# A minibinder against TssL, side chain by side chain

The target, the long form of the type VI secretion system protein TssL from Pseudomonadota (possibly a single domain of it): PHTRPPPGHRRQTAAALAPRVAAVTAAGWLTVQTEGDGRSTVRLASASMFPSGSAELDADQTRLLERVAAALEQVPGRVVVVGHTDDQPVRSLRFKDNFALSARRAQSVGAVLAAGLRDPRRGQTSGAGDSQPIALPPQLPGNRARNRRVEILLIPET

The starting design, a 78-residue minibinder: GVEEEFEVVEVFYERFGHPENPGYRLVIHLGLALYKLYLEKRRRGEPVPPELEELVREFKEANEERFREAREEVRRRR

The predicted pose of the binder on its target:
């Protein structure tokens, strides 16, 4: 059962280094978080990926995402891309609301990832708009910046 | 130099790239993939985006001992 690990295994020999390996971050524009159930989240700050109100990626960001895809290819599981906005209304004629903007941003990221995966059907995309903030209260400027993100979820096979 | 570091990346992958936890495995492979991108840009003399440089620095710091071990192994194989 779930209560404790088996005794006598070598799993504890790397315990001092495991948290550092699990938390690769770079000044907030790319972070990786591993969950207890094996899921992992790669978070990409939207300001680093997209111009304001845009869902288009430039060449540098495309190359970064190609490397993310190469890493994802080495680990089996479903890949779910979710776009997120902050709490502010969309001020663009191209997108009717935050769900539309976030969905298109997820699709842009997902297209690059799918091109780099041997089985592109591993990948799915969706937009969550501002419905799933990670930084609260959501209206503070620093929290808005953290909430403007694209998340790439690796969900292990069952 | 740069060529030695590419070899270090390969040894790092061999020794540390296969943790059972899928999340830790992703972290390692992502870090190595981005480090390789960094090394490729350095080899070609291309500008390195500051965000990539910072990420590589953090990855190397978090894995300093593992990189030391990998580098020692590369030199033993010579």
């Amino acid at each position: 059962p779930h209560t404790r690990p088996p005794p006598g295994h070598r799993r504890q020999t790397a315990a001092a280094l495991a948290p550092r390996v699990a938390a690769v971050t770079a000044a907030g524009w790319l972070t990786v978080q591993t969950e207890g159930d094996g899921r992992s989240t790669v978070r990409l700050a939207s300001a680093s990926m997209f111009p304001s109100g845009s869902a288009e990626l430039d060449a540098d960001q495309t190359r970064l995402l190609e490397r993310v895809a190469a890493a994802l290819e080495q680990v089996p599981g479903r890949v779910v891309v979710v776009g997120h906005t902050d709490d502010q209304p969309v001020r663009s004629l191209r997108f009717k609301d935050n769900f539309a903007l976030s969905a298109r941003r997820a699709q842009s990221v997902g297209a690059v990832l799918a091109a780099g995966l041997r089985d592109p059907r591993r990948g799915q995309t969706s937009g969550a708009g501002d419905s799933q903030p990670i930084a609260l209260p959501p209206q503070l400027p620093g929290n808005r910046a953290r909430n403007r993100r694209v998340e790439i979820l690796l969900i292990p096979e069952t | 130099g740069v060529e030695e570091e590419f070899e270090v990346v390969e040894v790092f992958y061999e020794r540390f790239g296969h943790p059972e936890n899928p999340g830790y495995r992703l972290v390692i492979h992502l870090g190595l993939a981005l480090y390789k991108l960094y090394l490729e840009k350095r080899r070609r003399g291309e500008p390195v985006p500051p965000e990539l440089e910072e990420l590589v620095r953090e990855f190397k710091e978090a894995n300093e001992e593992r990189f030391r071990e990998a580098r020692e192994e590369v030199r033993r194989r010579r």

The binder's second helix lies across a nonpolar surface that includes target Val68, Ala71, Leu72 and Leu154, bordered by the charged target residues Asp60, Arg63 and Arg67. Its third helix runs past target Trp29, Arg20 and Leu17.

All structures and changes in binding here come from computation, not measurement. Each mutant is made from the current lead, initially the starting design, and compared with it. Residues belong to the binder unless marked as the target's.

## The charged border

Problem: Determine whether predicted binding rises after Glu40Gln.

Solution: No, it falls. Glu40, on the second helix, forms a salt bridge with target Arg67, whereas neutral glutamine offers only a hydrogen bond. Ala62 and Arg66 also lose their contacts with target Arg20 and Leu17. The missing negative charge is a likely cause.

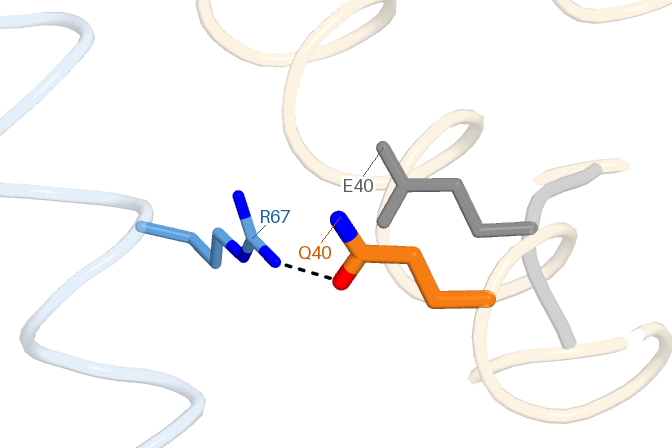
Glu40Gln beside target Arg67, with the old side chain gray, the new one orange and the target's residues blue. Dashes in these pictures mark polar contacts in a single prediction; the description keeps to bonds found in a majority of the models.

Problem: Assuming the Glu40Asp mutant were built, would it beat the current lead at binding?

Solution: Probably not; they are predicted to be even, so Glu40 stays. The shorter aspartate preserves the salt bridge, although Lys36 now sits near the similarly positive target Arg67. Together with the glutamine result, this suggests that charge matters more than length here.

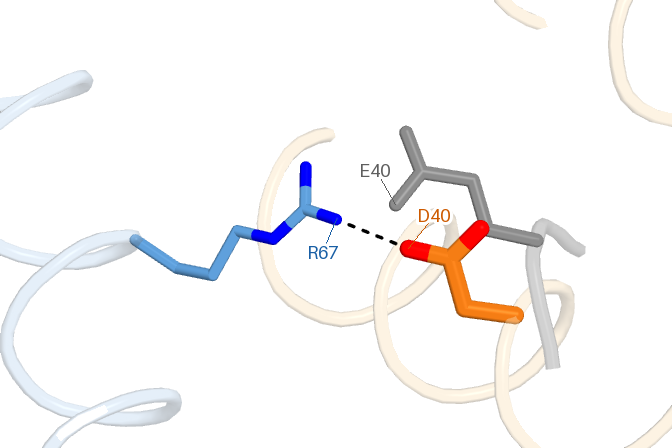
Glu40Asp beside target Arg67.

## Along the third helix

Problem: If Arg66Leu were made, would you expect a stronger or weaker binder?

Solution: Neither; predicted binding is comparable, and the lead stands. Leucine touches target Ala16 where arginine touches target Leu17. The binder shifts, gaining contacts such as a salt bridge from Lys41 to target Asp60 and losing others, such as Val27 against target Val21. These changes may cancel.

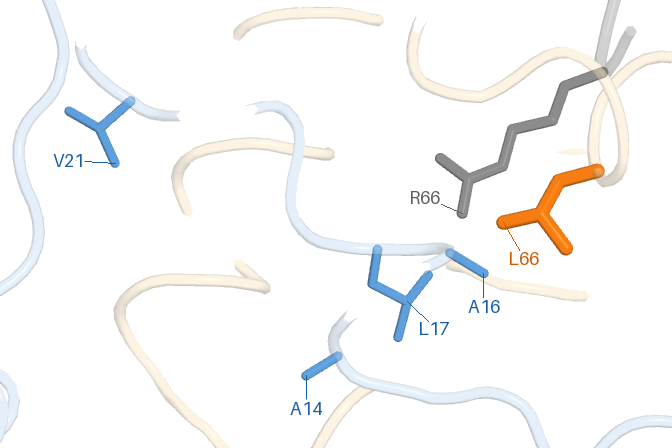
Arg66Leu with target Ala14, Ala16, Leu17 and Val21.

Problem: If Leu55Ile were adopted, would it be worth keeping for binding?

Solution: Not especially; modelled binding barely changes, and Leu55 stays. The side chain trades target Val24 for target Trp29 and Leu30, while Ala62 and Arg66 lose their contacts. One nonpolar arrangement seems about as useful as the other.

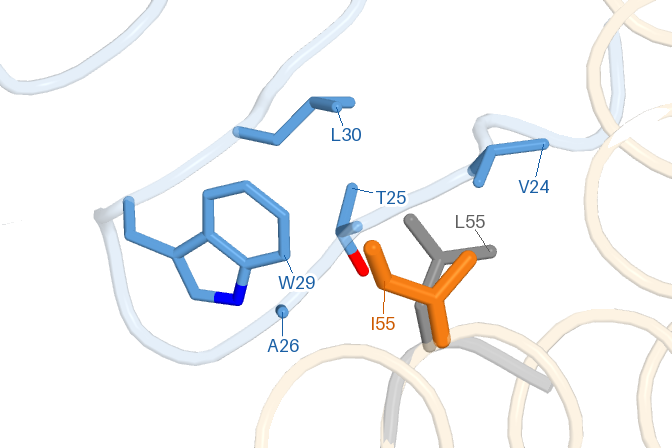
Leu55Ile with target Val24, Trp29 and Leu30.

## The nonpolar center and its surroundings

Problem: Determine whether computed binding rises after Leu26Phe.

Solution: Yes, it rises, and this mutant becomes the current lead. Leu26, on the second helix, rests against target Ala71, Leu72 and Leu154. Phenylalanine keeps those partners and also reaches target Ser40 and Val42. The larger ring probably fills a mostly nonpolar pocket more completely.

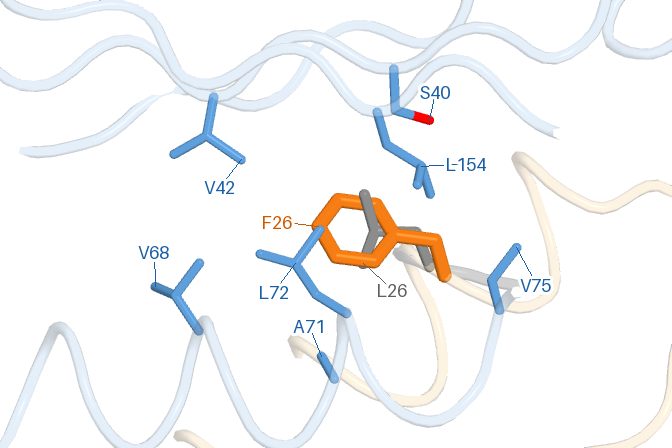
Leu26Phe among target Ser40, Val42, Ala71, Leu72 and Leu154.

Problem: Assuming Arg66Val were built, would it outdo the current lead?

Solution: Probably not; the predictions are level, and the lead is unchanged. Arg66 now only grazes target Leu17, Ala18 and Arg20, so there appears to be little to lose. Valine finds no lasting partner, and a new contact between Phe26 and target Val75 brings no evident benefit.

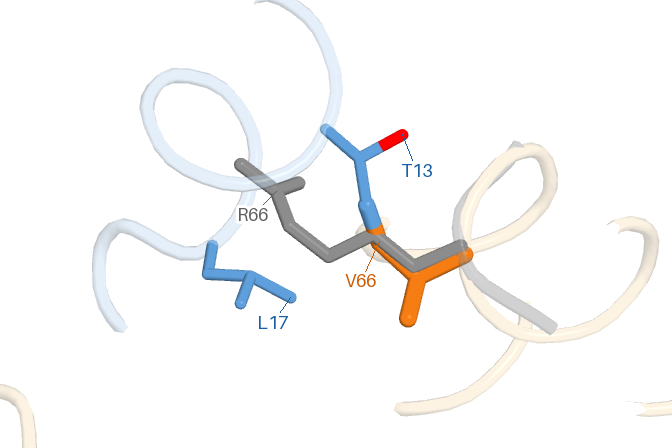
Arg66Val near target Thr13 and Leu17, with the old binder laid onto the new pose.

Problem: If Val27Ile and His29Phe were made together, would you expect a stronger or weaker binder?

Solution: Neither; computed binding is much as before, and the pair is set aside. Ile27 keeps target Val21 and adds target Ala22 and Val32. Phe29 keeps target Ala71 and Gln74 and adds target Val75, which Arg25 lets go. Wider nonpolar contact on the second helix does not guarantee a gain.

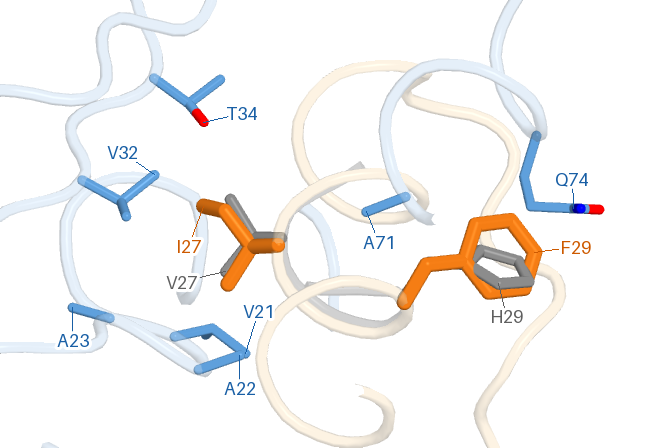
Val27Ile and His29Phe with target Val21, Ala22, Val32, Ala71 and Gln74.

Problem: If Arg15Tyr and Arg66Lys were adopted together, would they be worth keeping?

Solution: Yes, predicted binding improves, and both enter the current lead. Position 15, on the first helix, has no stable target contact before or after, and Lys66 gives up arginine's faint touches on target Leu17, Ala18 and Arg20. The contacts do not explain the gain, and neither substitution can be credited alone.

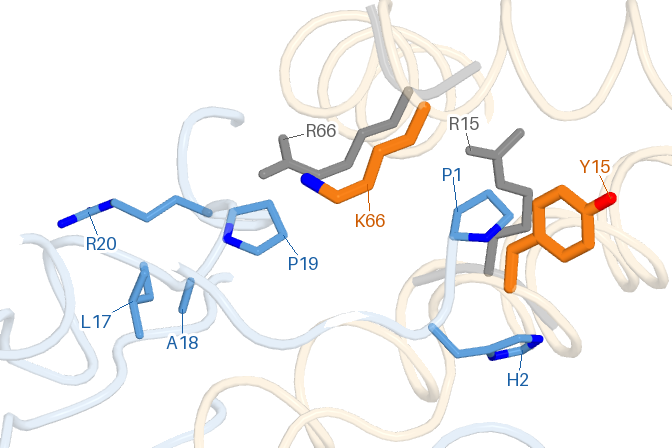
Arg15Tyr and Arg66Lys with target Pro1, His2, Leu17, Ala18, Pro19 and Arg20.

## The tryptophan flank and the pocket

Problem: Determine whether modelled binding rises after Glu51Ile.

Solution: No, it falls. Glu51, on the third helix, lies against target Ala27 and Trp29, and isoleucine retains only the tryptophan. The binder moves, parting Tyr24 from target Ala18 while Phe26 gains target Val75. A branched, uncharged side chain may seat this flank less well.

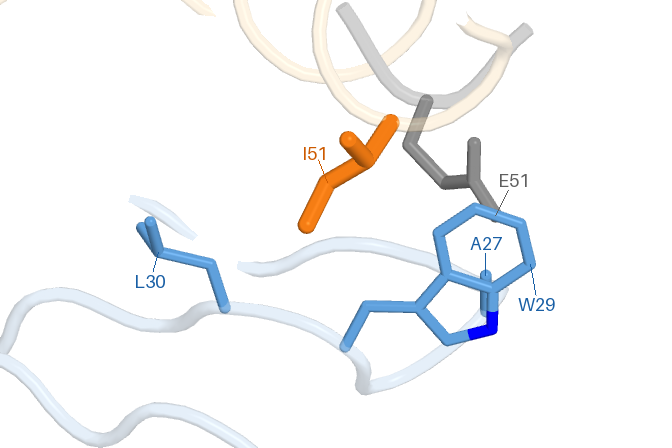
Glu51Ile with target Ala27, Trp29 and Leu30.

Problem: Assuming the Phe26Leu mutant were built, would it bind better than the current lead?

Solution: Probably not; it is predicted to fall short. Leucine keeps target Ala71, Leu72 and Leu154 but no longer reaches target Ser40 and Val42, and Pro22 leaves target Pro156. This reversal supports the idea that the pocket needs the ring's bulk.

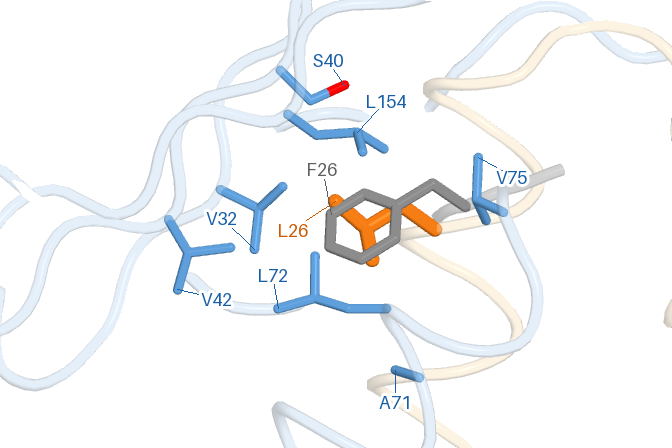
Phe26Leu among target Ser40, Val42, Ala71, Leu72 and Leu154.

## Along the second helix

Problem: If Ala33Glu were made, would you call the result a stronger or weaker binder?

Solution: Much stronger in the prediction, and it becomes the current lead. Alanine simply touches target Arg67. Glutamate keeps that contact, adds a salt bridge to it and reaches target Ala70. The binder resettles, bringing Leu37 onto target Leu64 and Lys36 near target Arg67. The new charge pairing and packing apparently outweigh any repulsion from the lysine.

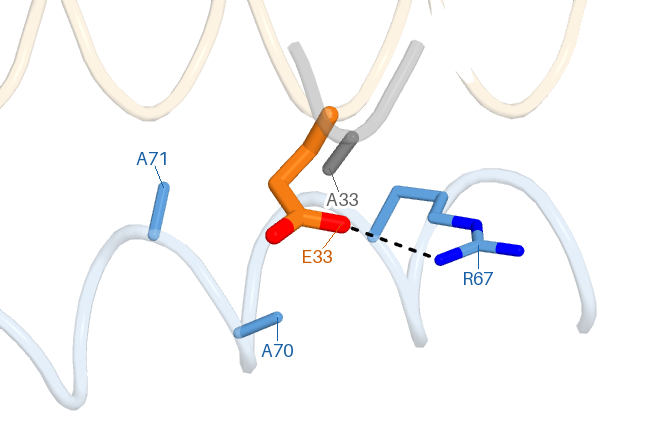
Ala33Glu with target Arg67, Ala70 and Ala71.

Problem: If Phe26His were adopted, would it deserve to stay?

Solution: No, predicted binding declines sharply. Phenylalanine nestles among target Ser40, Val42, Ala71, Leu72 and Leu154, but the histidine mutant cannot be placed reliably on the target, so its contacts are unknown. A smaller, polar ring plausibly suits this greasy pocket poorly.

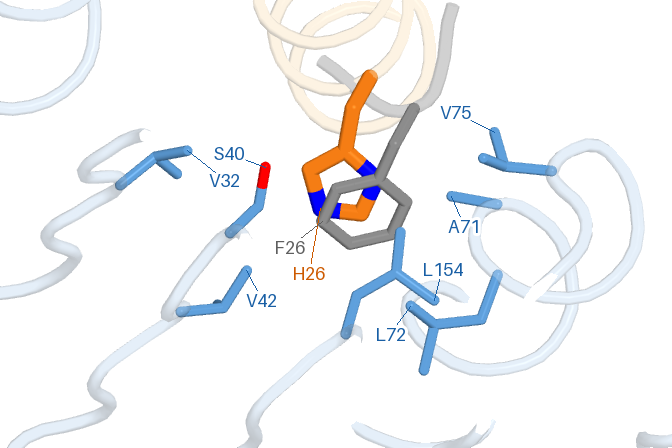
Phe26His with target Ser40, Val42, Ala71, Leu72 and Leu154.

Problem: Determine whether expected binding rises after Tyr24Ile.

Solution: No, it stays flat, and Tyr24 remains. Tyrosine leans on target Leu17, whereas isoleucine only brushes target Thr34 in a shifted pose. That suggests the tyrosine contact contributes little.

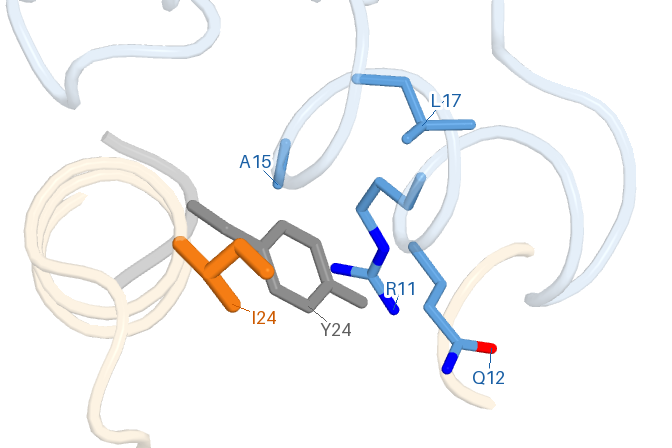
Tyr24Ile with target Arg11, Gln12, Ala15 and Leu17.

Problem: Assuming a mutant with Tyr13Phe and Glu33Val were built, would it beat the current lead?

Solution: Probably not; it is predicted to fall far short. Val33 still touches target Arg67 but loses the salt bridge and the contact with target Ala70. On the first helix, Phe13 loses tyrosine's light touch on target Gln74. The binder shifts, separating Leu37 from target Leu64 and Lys41 from target Asp60. Given the Ala33Glu result, losing glutamate is a plausible cause, but this pair does not separate the two effects.

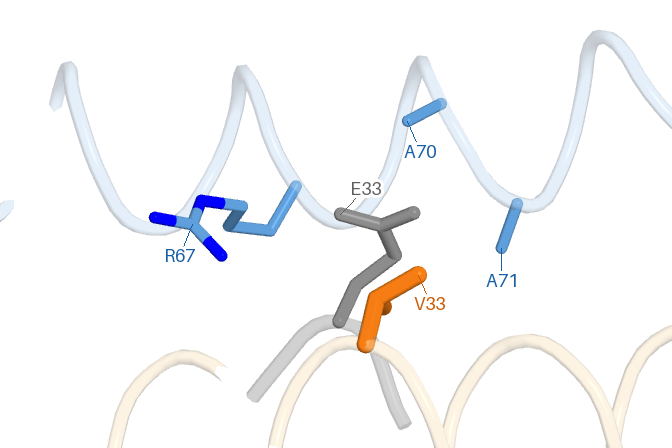
Glu33Val with target Arg67, Ala70 and Ala71.

## The edges of the interface

Problem: If Arg25Ser and Ala62Asp were made together, would you expect a stronger or weaker binder?

Solution: Weaker, by prediction. Arg25 hydrogen-bonds to the backbone of target Gln74 and lies against target Val75, while the short serine merely skims that valine. On the third helix, Asp62 loses alanine's marginal contact with target Arg20. The pose also changes, taking Tyr24 off target Leu17. The lost hydrogen bond may matter, though either substitution could be responsible.

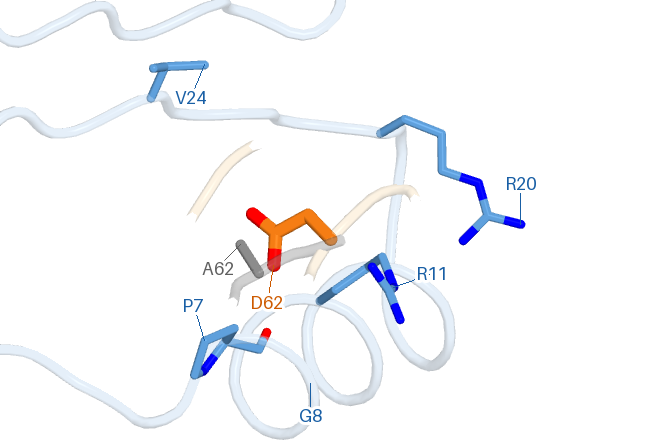
Ala62Asp with target Pro7, Gly8, Arg11, Arg20 and Val24.

Problem: If Glu51Trp were adopted, would it be worth keeping for binding?

Solution: No, modelled binding declines. Tryptophan keeps glutamate's contact with target Trp29 and adds target Thr25 and Leu64. However, Leu37 loses target Leu64 and Leu52 loses target Trp29, so the bulky ring may be displacing useful neighbors.

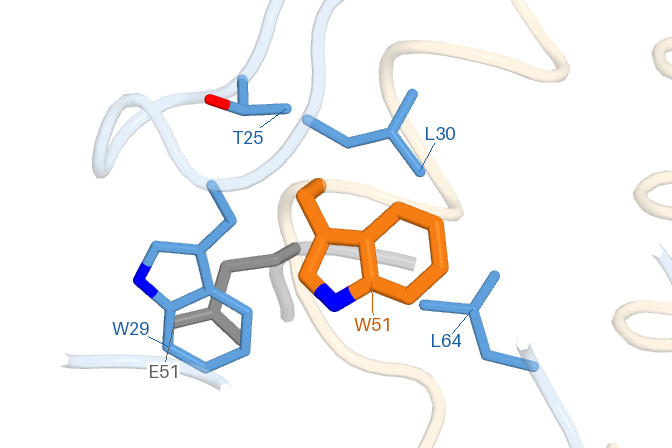
Glu51Trp with target Thr25, Trp29, Leu30 and Leu64.

Problem: Determine whether predicted binding rises after Glu51Ile, now that the current lead carries Glu33.

Solution: No, it falls steeply. Either side chain touches target Trp29, but the binder moves. Gly23 gains a backbone hydrogen bond with target Gly38, while Leu37, Lys41 and Leu52 lose target Leu64, Asp60 and Trp29, respectively. Glu51 may help preserve the surrounding contacts, although its own contact does not show how.

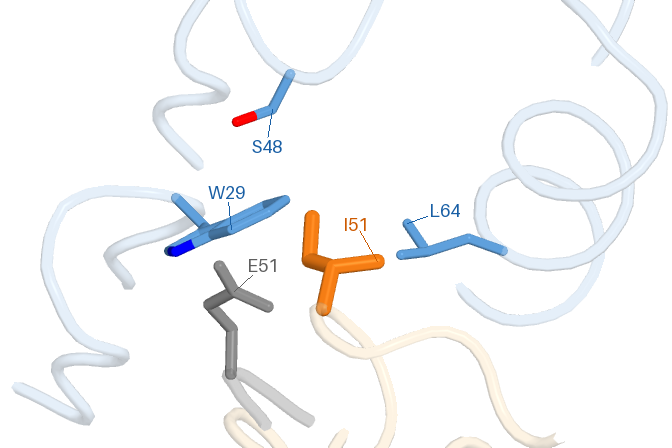
Glu51Ile with target Trp29, Ser48 and Leu64.

## The whole interface

The best design overall carries Arg15Tyr, Leu26Phe, Ala33Glu and Arg66Lys. It is predicted to bind far better than the starting design, and its interface is modelled with confidence.

Its sequence: GVEEEFEVVEVFYEYFGHPENPGYRFVIHLGLELYKLYLEKRRRGEPVPPELEELVREFKEANEEKFREAREEVRRRR

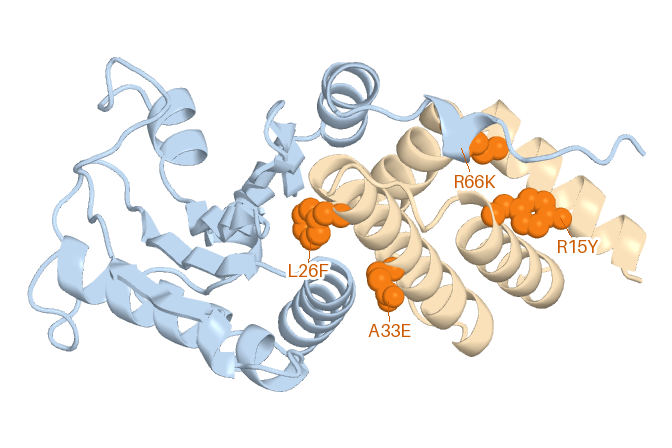
The final complex, with the target pale blue, the binder pale orange and side chains that differ from the start as orange spheres.

The predictions favor a binder anchored by its second helix. Position 26 does best with a large nonpolar ring, phenylalanine, reaching target Ser40 and Val42. Positions 33 and 40 favor acidic side chains paired with target Arg67: glutamate at 33, and either glutamate or aspartate at 40. Around them, the best model sets Leu37 against target Leu64, Lys41 against target Asp60, Arg25 against the backbone of target Gln74, and Glu51, Leu52 and Leu55 against target Trp29.

The same predictions argue against a smaller or polar residue at 26, neutral residues at 33 or 40, and isoleucine or tryptophan at 51. Positions 24, 55 and 66 tolerate the substitutions tried, while Tyr15 and Lys66 are supported only as a pair. Added bulk appears most useful where it fills the pocket without disturbing neighboring contacts.